# Fitting a minibinder to a Fibrobacter DUF4276 protein

A lysine projects from a helix at the heart of this site, with a glycine on the next turn and a cluster of aspartates nearby. The target is a DUF4276 domain-containing protein from Fibrobacter, and the binder is a helical miniprotein of 78 residues. All structures here are models, and every effect on binding is computed rather than measured.

Target sequence: MGKTKKVILFIVEGITDKTALGTVLDTILSNEKIHFAITEGDITTKDDVNASNVIRRINEIVKSTQERYHFKASDLLEVVHLIDTDGAFIPDAAVINNPDAAHVQYTLQNIQTNDVEKIVERNQKKQSLVKLLRSKTEINKKPYKMFYFSRNQEHVLHNEAKELTTSEKNALADQFDDLYGDAPEAFLEFIKSKNFAVPGDYAETWNFIENGTHSLERWSNFHLYFE

Starting binder: MVNLEELEDKEYVGFAQMKKILKSLKTAEELLDLYRQIKDIVRKRGPSEYYDDPRDQIEREYRKRFGKDVEEIYRLTQ

Predicted complex (target, then binder):
Amino acid sequence: MGKTKKVILFIVEGITDKTALGTVLDTILSNEKIHFAITEGDITTKDDVNASNVIRRINEIVKSTQERYHFKASDLLEVVHLIDTDGAFIPDAAVINNPDAAHVQYTLQNIQTNDVEKIVERNQKKQSLVKLLRSKTEINKKPYKMFYFSRNQEHVLHNEAKELTTSEKNALADQFDDLYGDAPEAFLEFIKSKNFAVPGDYAETWNFIENGTHSLERWSNFHLYFE
Amino acid sequence: MVNLEELEDKEYVGFAQMKKILKSLKTAEELLDLYRQIKDIVRKRGPSEYYDDPRDQIEREYRKRFGKDVEEIYRLTQ
Repeated sequence: MGKTKKVILFIVEGITDKTALGTVLDTILSNEKIHFAITEGDITTKDDVNASNVIRRINEIVKSTQERYHFKASDLLEVVHLIDTDGAFIPDAAVINNPDAAHVQYTLQNIQTNDVEKIVERNQKKQSLVKLLRSKTEINKKPYKMFYFSRNQEHVLHNEAKELTTSEKNALADQFDDLYGDAPEAFLEFIKSKNFAVPGDYAETWNFIENGTHSLERWSNFHLYFE
Repeated sequence: MVNLEELEDKEYVGFAQMKKILKSLKTAEELLDLYRQIKDIVRKRGPSEYYDDPRDQIEREYRKRFGKDVEEIYRLTQ
């Protein structure tokens, strides 16, 4: 860093999330005193992540990013963590056995799989991690806040509920970046859209997504970051 | 022609600034020149996420405009 600026760090799940949001978030957040940084961190979906180690895993991502961006811990202002819900909060009974499913299949009402026990266990682990992380206001004495895209980021940003190939995800992310990257006011209007922005305060939006089949439906609480 | 080492913040080119730079460039050769500048900076200063992000943005823009994959960029900027 040639000039010491403070850093706002976003952790997203994958490269297409970074492609879709990186430019518009930089446009909104960066100025003479603040750098916007964004990194990938697959935390809530990893098999070896659990409630006893998730804070350490987040700290490892932050430290790795500090090293790669060459900023000091004292320069970090906050960590913003964006996750997909992936239907993790549906009742176990809505995980439906389908012996012919080669891949996990999502509808607005259920998850279909050839291994119900595996998906129920995946969901239960994600529920535990979200319960811990949604209550955190700090990690390693730095402000931390988690927000969701339901069922995933592509569903919210592009109104596309279908399973997408990597090529399709890349194309949609490019289109979103072209549309909003230098249009922050239009993006802010979009992210607050009543079509998917859950009303209420932070706790209310999490209670909402954890109920019924909402974690399979098109919802987000990311708009609360900009209030 | 844009010179990345002459920008005010020589060690950081953010997503928004890079998007503006890319919008100002019209030809494949202009994009390849920018890509070569990043490779030269990495050779001189070592790797950093500050250079990976803009490199990825150039690769994405080249594919979008000219229908060419990253292997062509590698070949043309050796």

That lysine is the target's Lys18. The binder's second helix lays Phe15 beside it and points Lys19 and Lys23 toward the target's aspartates. Its fourth helix offers Glu49 and Asp53 to target Lys18, Arg68 and Tyr69, and Arg60 and Lys64 to the aspartate cluster. Every change below is to the binder and is made on the current lead, initially this starting design.

## The aspartate cluster and the interface rim

Consider K19Y with D56N. Binder Lys19 packs on target Thr23 and forms salt bridges with Asp177 and Asp178, while binder Asp56 has no steady partner. The pair is predicted to worsen binding sharply. Tyr19 lies against target Thr23, Gly181 and Asp182, but the pose shifts and binder Glu49 loses hold of target Lys18 and Arg68. Giving up charge pairing on both sides of the site probably outweighs the new packing.

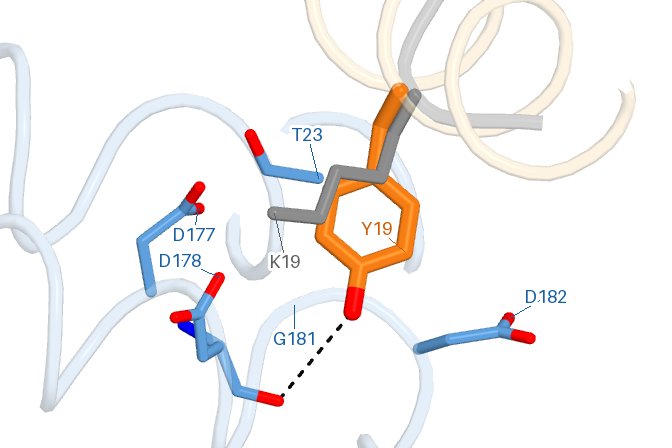
K19Y beside target Thr23, Asp177, Asp178, Gly181 and Asp182, with the old side chain gray, the new one orange and target residues blue. Only one of the repeated predictions is pictured each time, with dashes for its possible hydrogen bonds; only those that persist from model to model count as bonds in the text.

Y12K and R60I replace a tyrosine resting on target His35 and an arginine that packs on target Thr19 and pairs with Asp174. Together they severely compromise predicted affinity, and the binder finds no reliable placement. Isoleucine cannot pair with a carboxylate and lysine lacks a flat ring, so either change could be responsible.

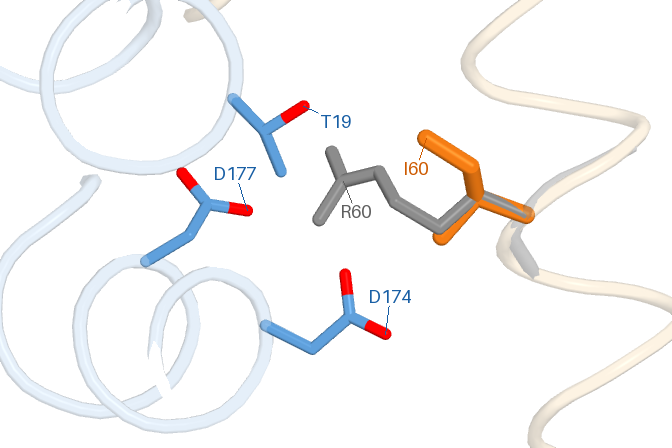
R60I overlaid on the lead's pose, near target Thr19, Asp174 and Asp177.

Y12R and E49W alter the same tyrosine and the glutamate that pairs with target Lys18 and Arg68 and binds Arg68's backbone. This variant's modelled engagement with the target fades. Arg12 keeps the His35 contact and reaches the target backbone at Tyr69 and His70, but Trp49 finds no lasting partner, and binder Asp53 releases target Lys18 and Tyr69. The lost acidic contacts are the likelier cost.

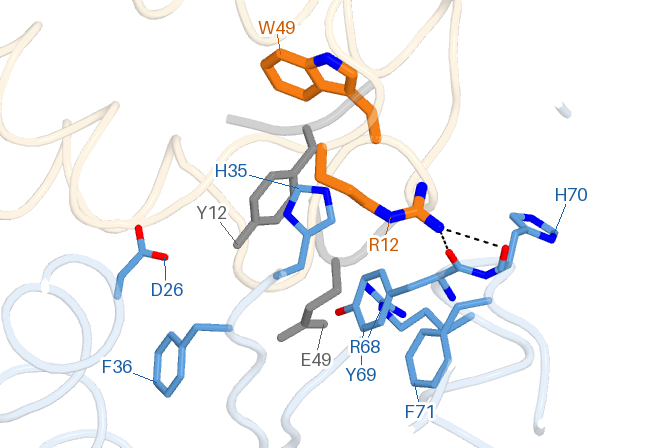
Y12R and E49W with target His35, Arg68, Tyr69 and His70.

Next comes K19Y with K20N, again removing the lysine that faces the aspartates, along with a neighbor that makes no stable contact. It is predicted to underperform the current lead. Tyr19 covers target Thr23, Asp177, Gly181 and Asp182 and hydrogen bonds to the Asp178 backbone, while Asn20 stays free. Here the ring apparently fails to repay the lost positive charge.

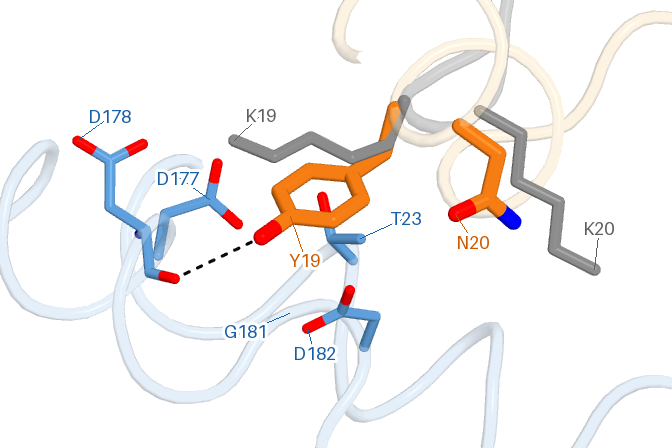
K19Y and K20N opposite target Thr23, Asp177, Asp178, Gly181 and Asp182.

E8L, K19Y and E49G change a glutamate with no regular target contact and the salt-bridging residues at 19 and 49. If tested, this variant should come out far behind the current lead. The pose moves, Tyr19 touches only target Thr23 and Asp182, and Gly49 merely grazes His70. Binder Phe15 leaves target Phe36 and binder Asp53 loses its partners, suggesting that the whole binder sits less well.

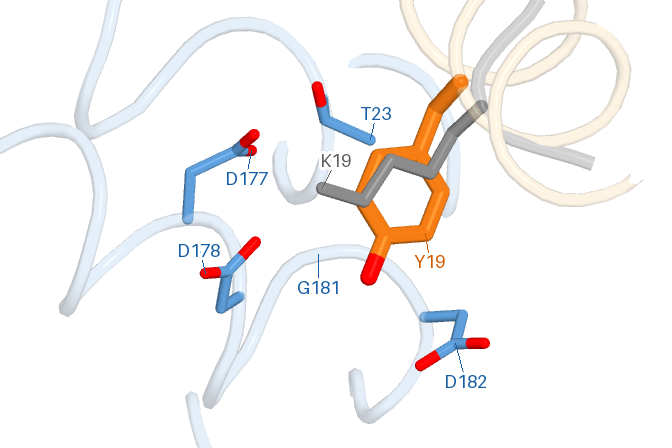
K19Y beside target Thr23, Asp177, Asp178, Gly181 and Asp182.

## The Gly22 hollow and its charged flanks

Now consider F15S with R60N. Binder Phe15 lies over target Gly22, among Lys18, Thr23, Asp26, Phe36 and Ile38, and binder Arg60 pairs with target Asp174. Predicted binding worsens greatly, with no dependable pose. A glycine leaves room on a helix surface that a ring can fill and a serine cannot, though the missing arginine may matter too.

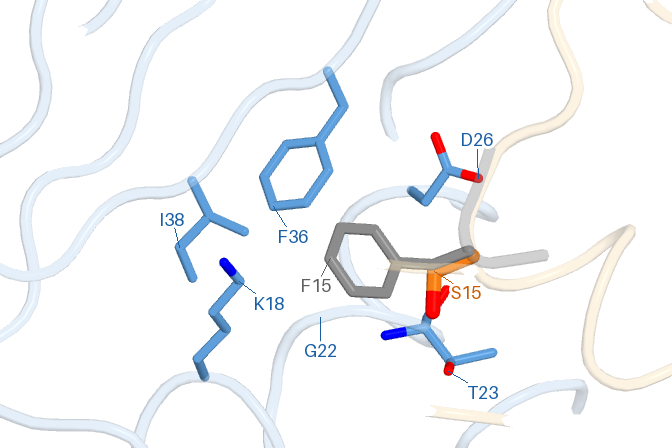
F15S overlaid on the lead's pose, among target Lys18, Gly22, Thr23, Asp26, Phe36 and Ile38.

K19N, E49H and R60N remove side chains that pair with target Asp177 and Asp178, Lys18 and Arg68, and Asp174, respectively. The combination lowers computed affinity. In a shifted pose, Asn19 hydrogen bonds to target Thr23 and Asp177, while His49 and Asn60 only brush the surface. These shorter polar groups seem to be incomplete substitutes for the charges.

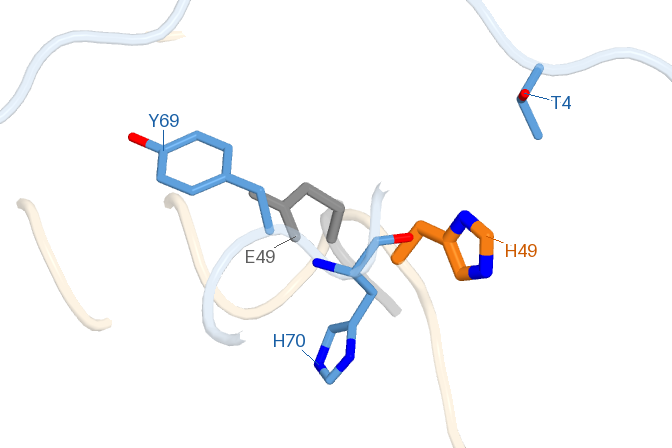
E49H near target Tyr69 and His70, with the old binder overlaid on the new pose.

E11L, S48R and E49V replace a glutamate that skims target Gly2, a serine bonded to the target's Arg68 backbone, and the glutamate beside that serine. Engagement likely weakens, according to the model. Arg48 packs on target Arg68, Leu11 hardly reaches His70, and Val49 holds nothing. Binder Tyr51 gains target Ile38 and Thr65, but binder Asp53 again lets go of Lys18 and Tyr69, probably a poor exchange.

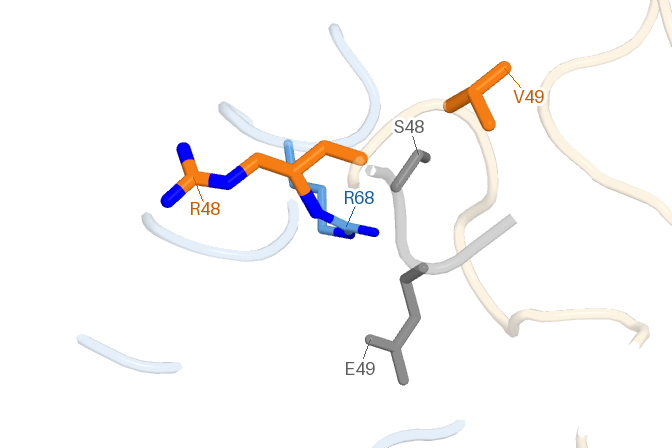
E49V and S48R near target Arg68, with the old binder overlaid on the new pose.

Another variant carries E11A, at that marginal glutamate, and R60I, at the arginine spanning target Thr19 and Asp174. It is expected to underperform the current lead by a wide margin, and no convincing pose emerges. Since Glu11 does so little at the interface, suspicion falls on Arg60, although it is never changed alone.

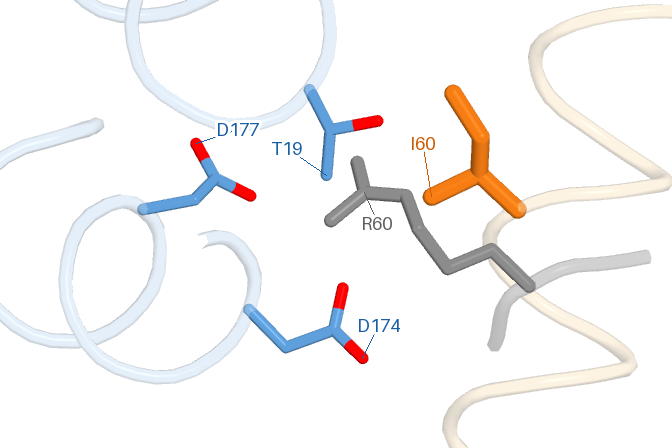
R60I near target Thr19, Asp174 and Asp177.

K19Y, K20N and E49G replace the lysine facing the aspartates, its unengaged neighbor, and the glutamate on target Lys18 and Arg68. By prediction, this variant should come out ahead, and all three changes enter the current lead. Tyr19 makes the same broad contact and Asp178 backbone bond as with K19Y and K20N alone, and Asn20 grazes target Asp182. Gly49 preserves the backbone hydrogen bond to target Arg68, whose side chain now pairs with binder Asp52.

Only E49G separates this variant from that earlier pair, so it earns the credit in this setting, perhaps by letting the backbone settle and Asp52 take over. The benefit depends on context, since K19Y and E49G fare badly alongside E8L.

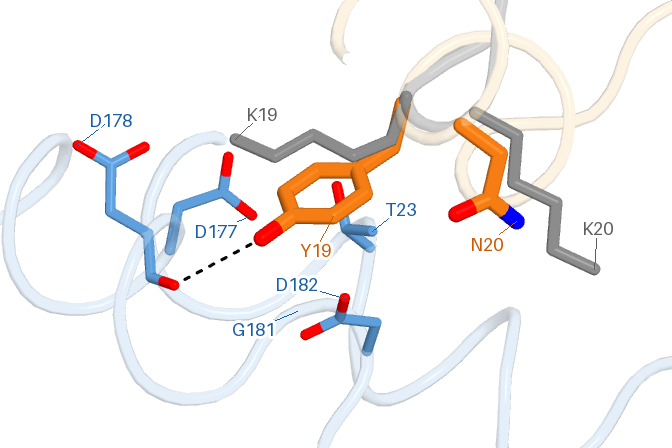
K19Y and K20N beside target Thr23, Asp177, Asp178, Gly181 and Asp182.

## The second helix and its neighbors

Consider Y12Q, F15E and K64R. In the current lead, Tyr12 packs on and hydrogen bonds to target His35, Phe15 fills the hollow, and Lys64 pairs with target Asp178. Predicted binding falls steeply, and the model cannot place the binder with confidence. Putting a carboxylate into a partly hydrophobic site beside target Asp26 is the most plausible cause, though the other changes may contribute.

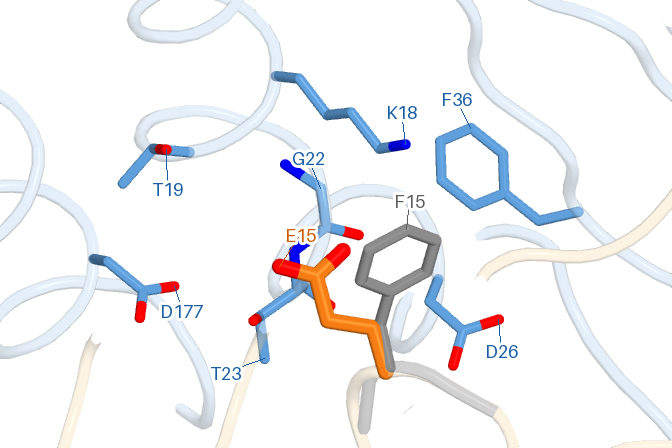
F15E overlaid on the lead's pose, among target Lys18, Gly22, Asp26 and Phe36.

Q17K and I73V change a glutamine that just reaches target Asp26 and an isoleucine with no steady contact. They boost predicted affinity, and both are carried forward. Lys17 still only skims Asp26, and Val73 stays clear of the target. Binder Tyr12 gains target Lys33 and the Ile34 backbone, while binder Phe15 trades Ile38 for Ile34. Attraction to Asp26 or a subtle reseating may help, but neither change can be singled out.

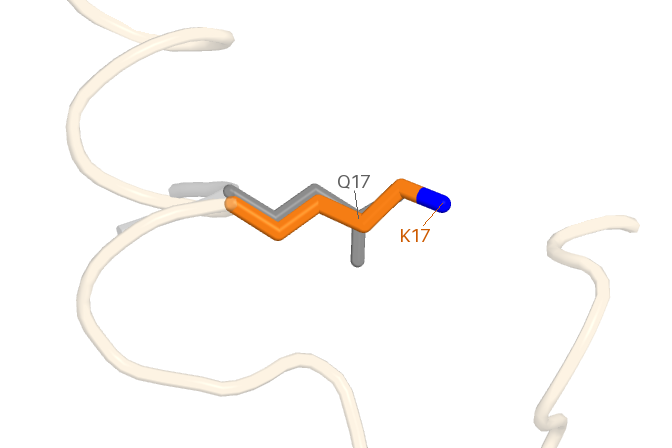
Q17K, with no target residue close enough to draw.

A16G, Y19F and S48L alter the alanine packed on target Asp26, the tyrosine bonded to the Asp178 backbone, and a serine now lightly touching target Arg68 and His70. Modelled engagement fades drastically. Gly16 keeps its backbone bond but loses the packing, and Phe19 keeps the packing but has no hydroxyl to bond with. Leu48 finds no partner, and binder Gly49 loses its bond to target Arg68. These small losses probably add up.

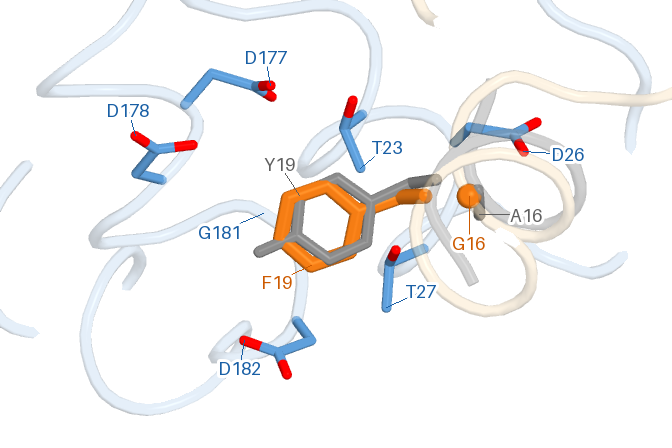
Y19F and A16G with target Thr23, Asp26, Thr27, Asp177, Asp178 and Asp182.

## The Arg68 to His70 edge and the binder's framework

The binder carrying A16N, Y19I and Y50Q gives up the same alanine and tyrosine, plus a tyrosine that packs on target His35 and Tyr69 and bonds to the Tyr69 backbone. It is predicted to fall far short of the current lead, without a trustworthy pose. Removing two rings while perhaps crowding target Asp26 could explain this, but the effects cannot be separated.

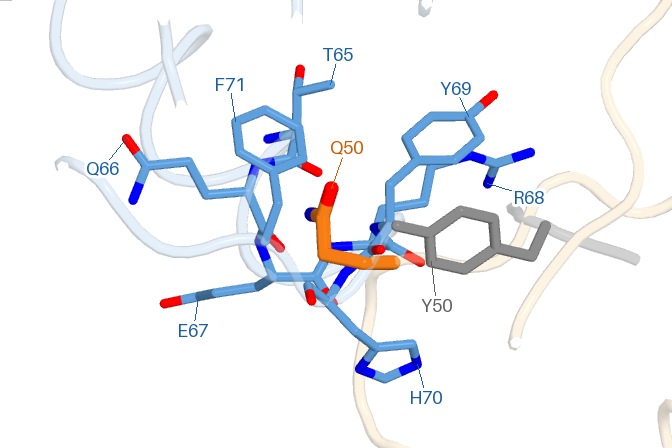
Y50Q overlaid on the lead's pose, near target Arg68, Tyr69 and His70.

P47Y and S48Q change loop residues that only graze the target, the proline at His70 and the serine at Arg68 and His70. If tested, the pair should land well behind the current lead. Tyr47 packs on target His70 and bonds to it through its own backbone, but Gln48 is unengaged and binder Gly49 again loses its bond to Arg68. The proline and serine may matter chiefly for shaping the turn into the fourth helix.

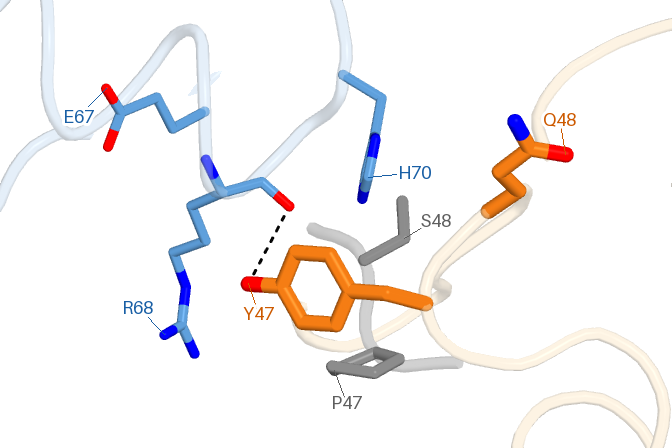
P47Y and S48Q near target Glu67, Arg68 and His70, with the old binder overlaid on the new pose.

Consider Y35F with P54K, in the binder's third and fourth helices, where neither residue has a steady target contact. The pair improves predicted binding and joins the current lead. The new side chains also stay off the target, and a few contacts lapse, including binder Tyr50 on target His35. The contacts do not explain the gain, though removing a proline might steady the fourth helix.

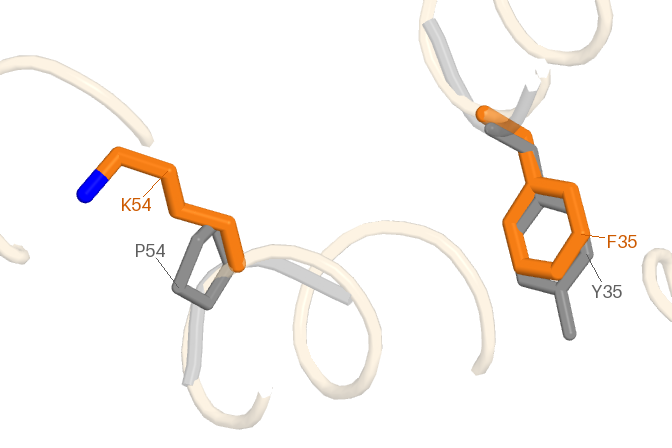
Y35F and P54K, with no target residue close enough to draw.

## What the target asks of a binder

The best design carries Q17K, K19Y, K20N, Y35F, E49G, P54K and I73V. It is predicted to bind far better than the starting design, with a confidently modelled interface.

Final binder: MVNLEELEDKEYVGFAKMYNILKSLKTAEELLDLFRQIKDIVRKRGPSGYYDDKRDQIEREYRKRFGKDVEEVYRLTQ

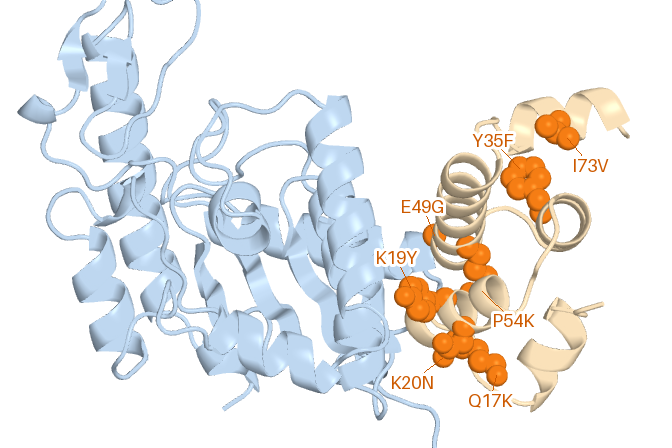
The final complex, with the target pale blue, the binder pale orange and side chains that differ from the start as orange spheres.

The predictions favor an aromatic ring at binder position 15, over target Gly22 and against Lys18, Ile34 and Phe36, with a small alanine at 16 against Asp26 and Thr27. Binder Tyr12 covers the rim at target Lys33. Tyrosine at 19 offers packing and a hydrogen bond to the target's Asp178 backbone, but is favored only together with Asn20 and Gly49.

Around these, the models favor complementary charge: binder Lys23, Arg60 and Lys64 facing target Asp182, Asp174, Asp177 and Asp178, and binder Asp52 and Asp53 facing target Arg68 and Lys18. Binder Pro47, Ser48 and Gly49 appear to position a backbone hydrogen bond to Arg68.

Judging from changes made in combination, the things to avoid are a small polar or acidic residue at 15, an uncharged one at 60, larger side chains at 47 and 48, and anything that pulls binder Asp53 off target Lys18.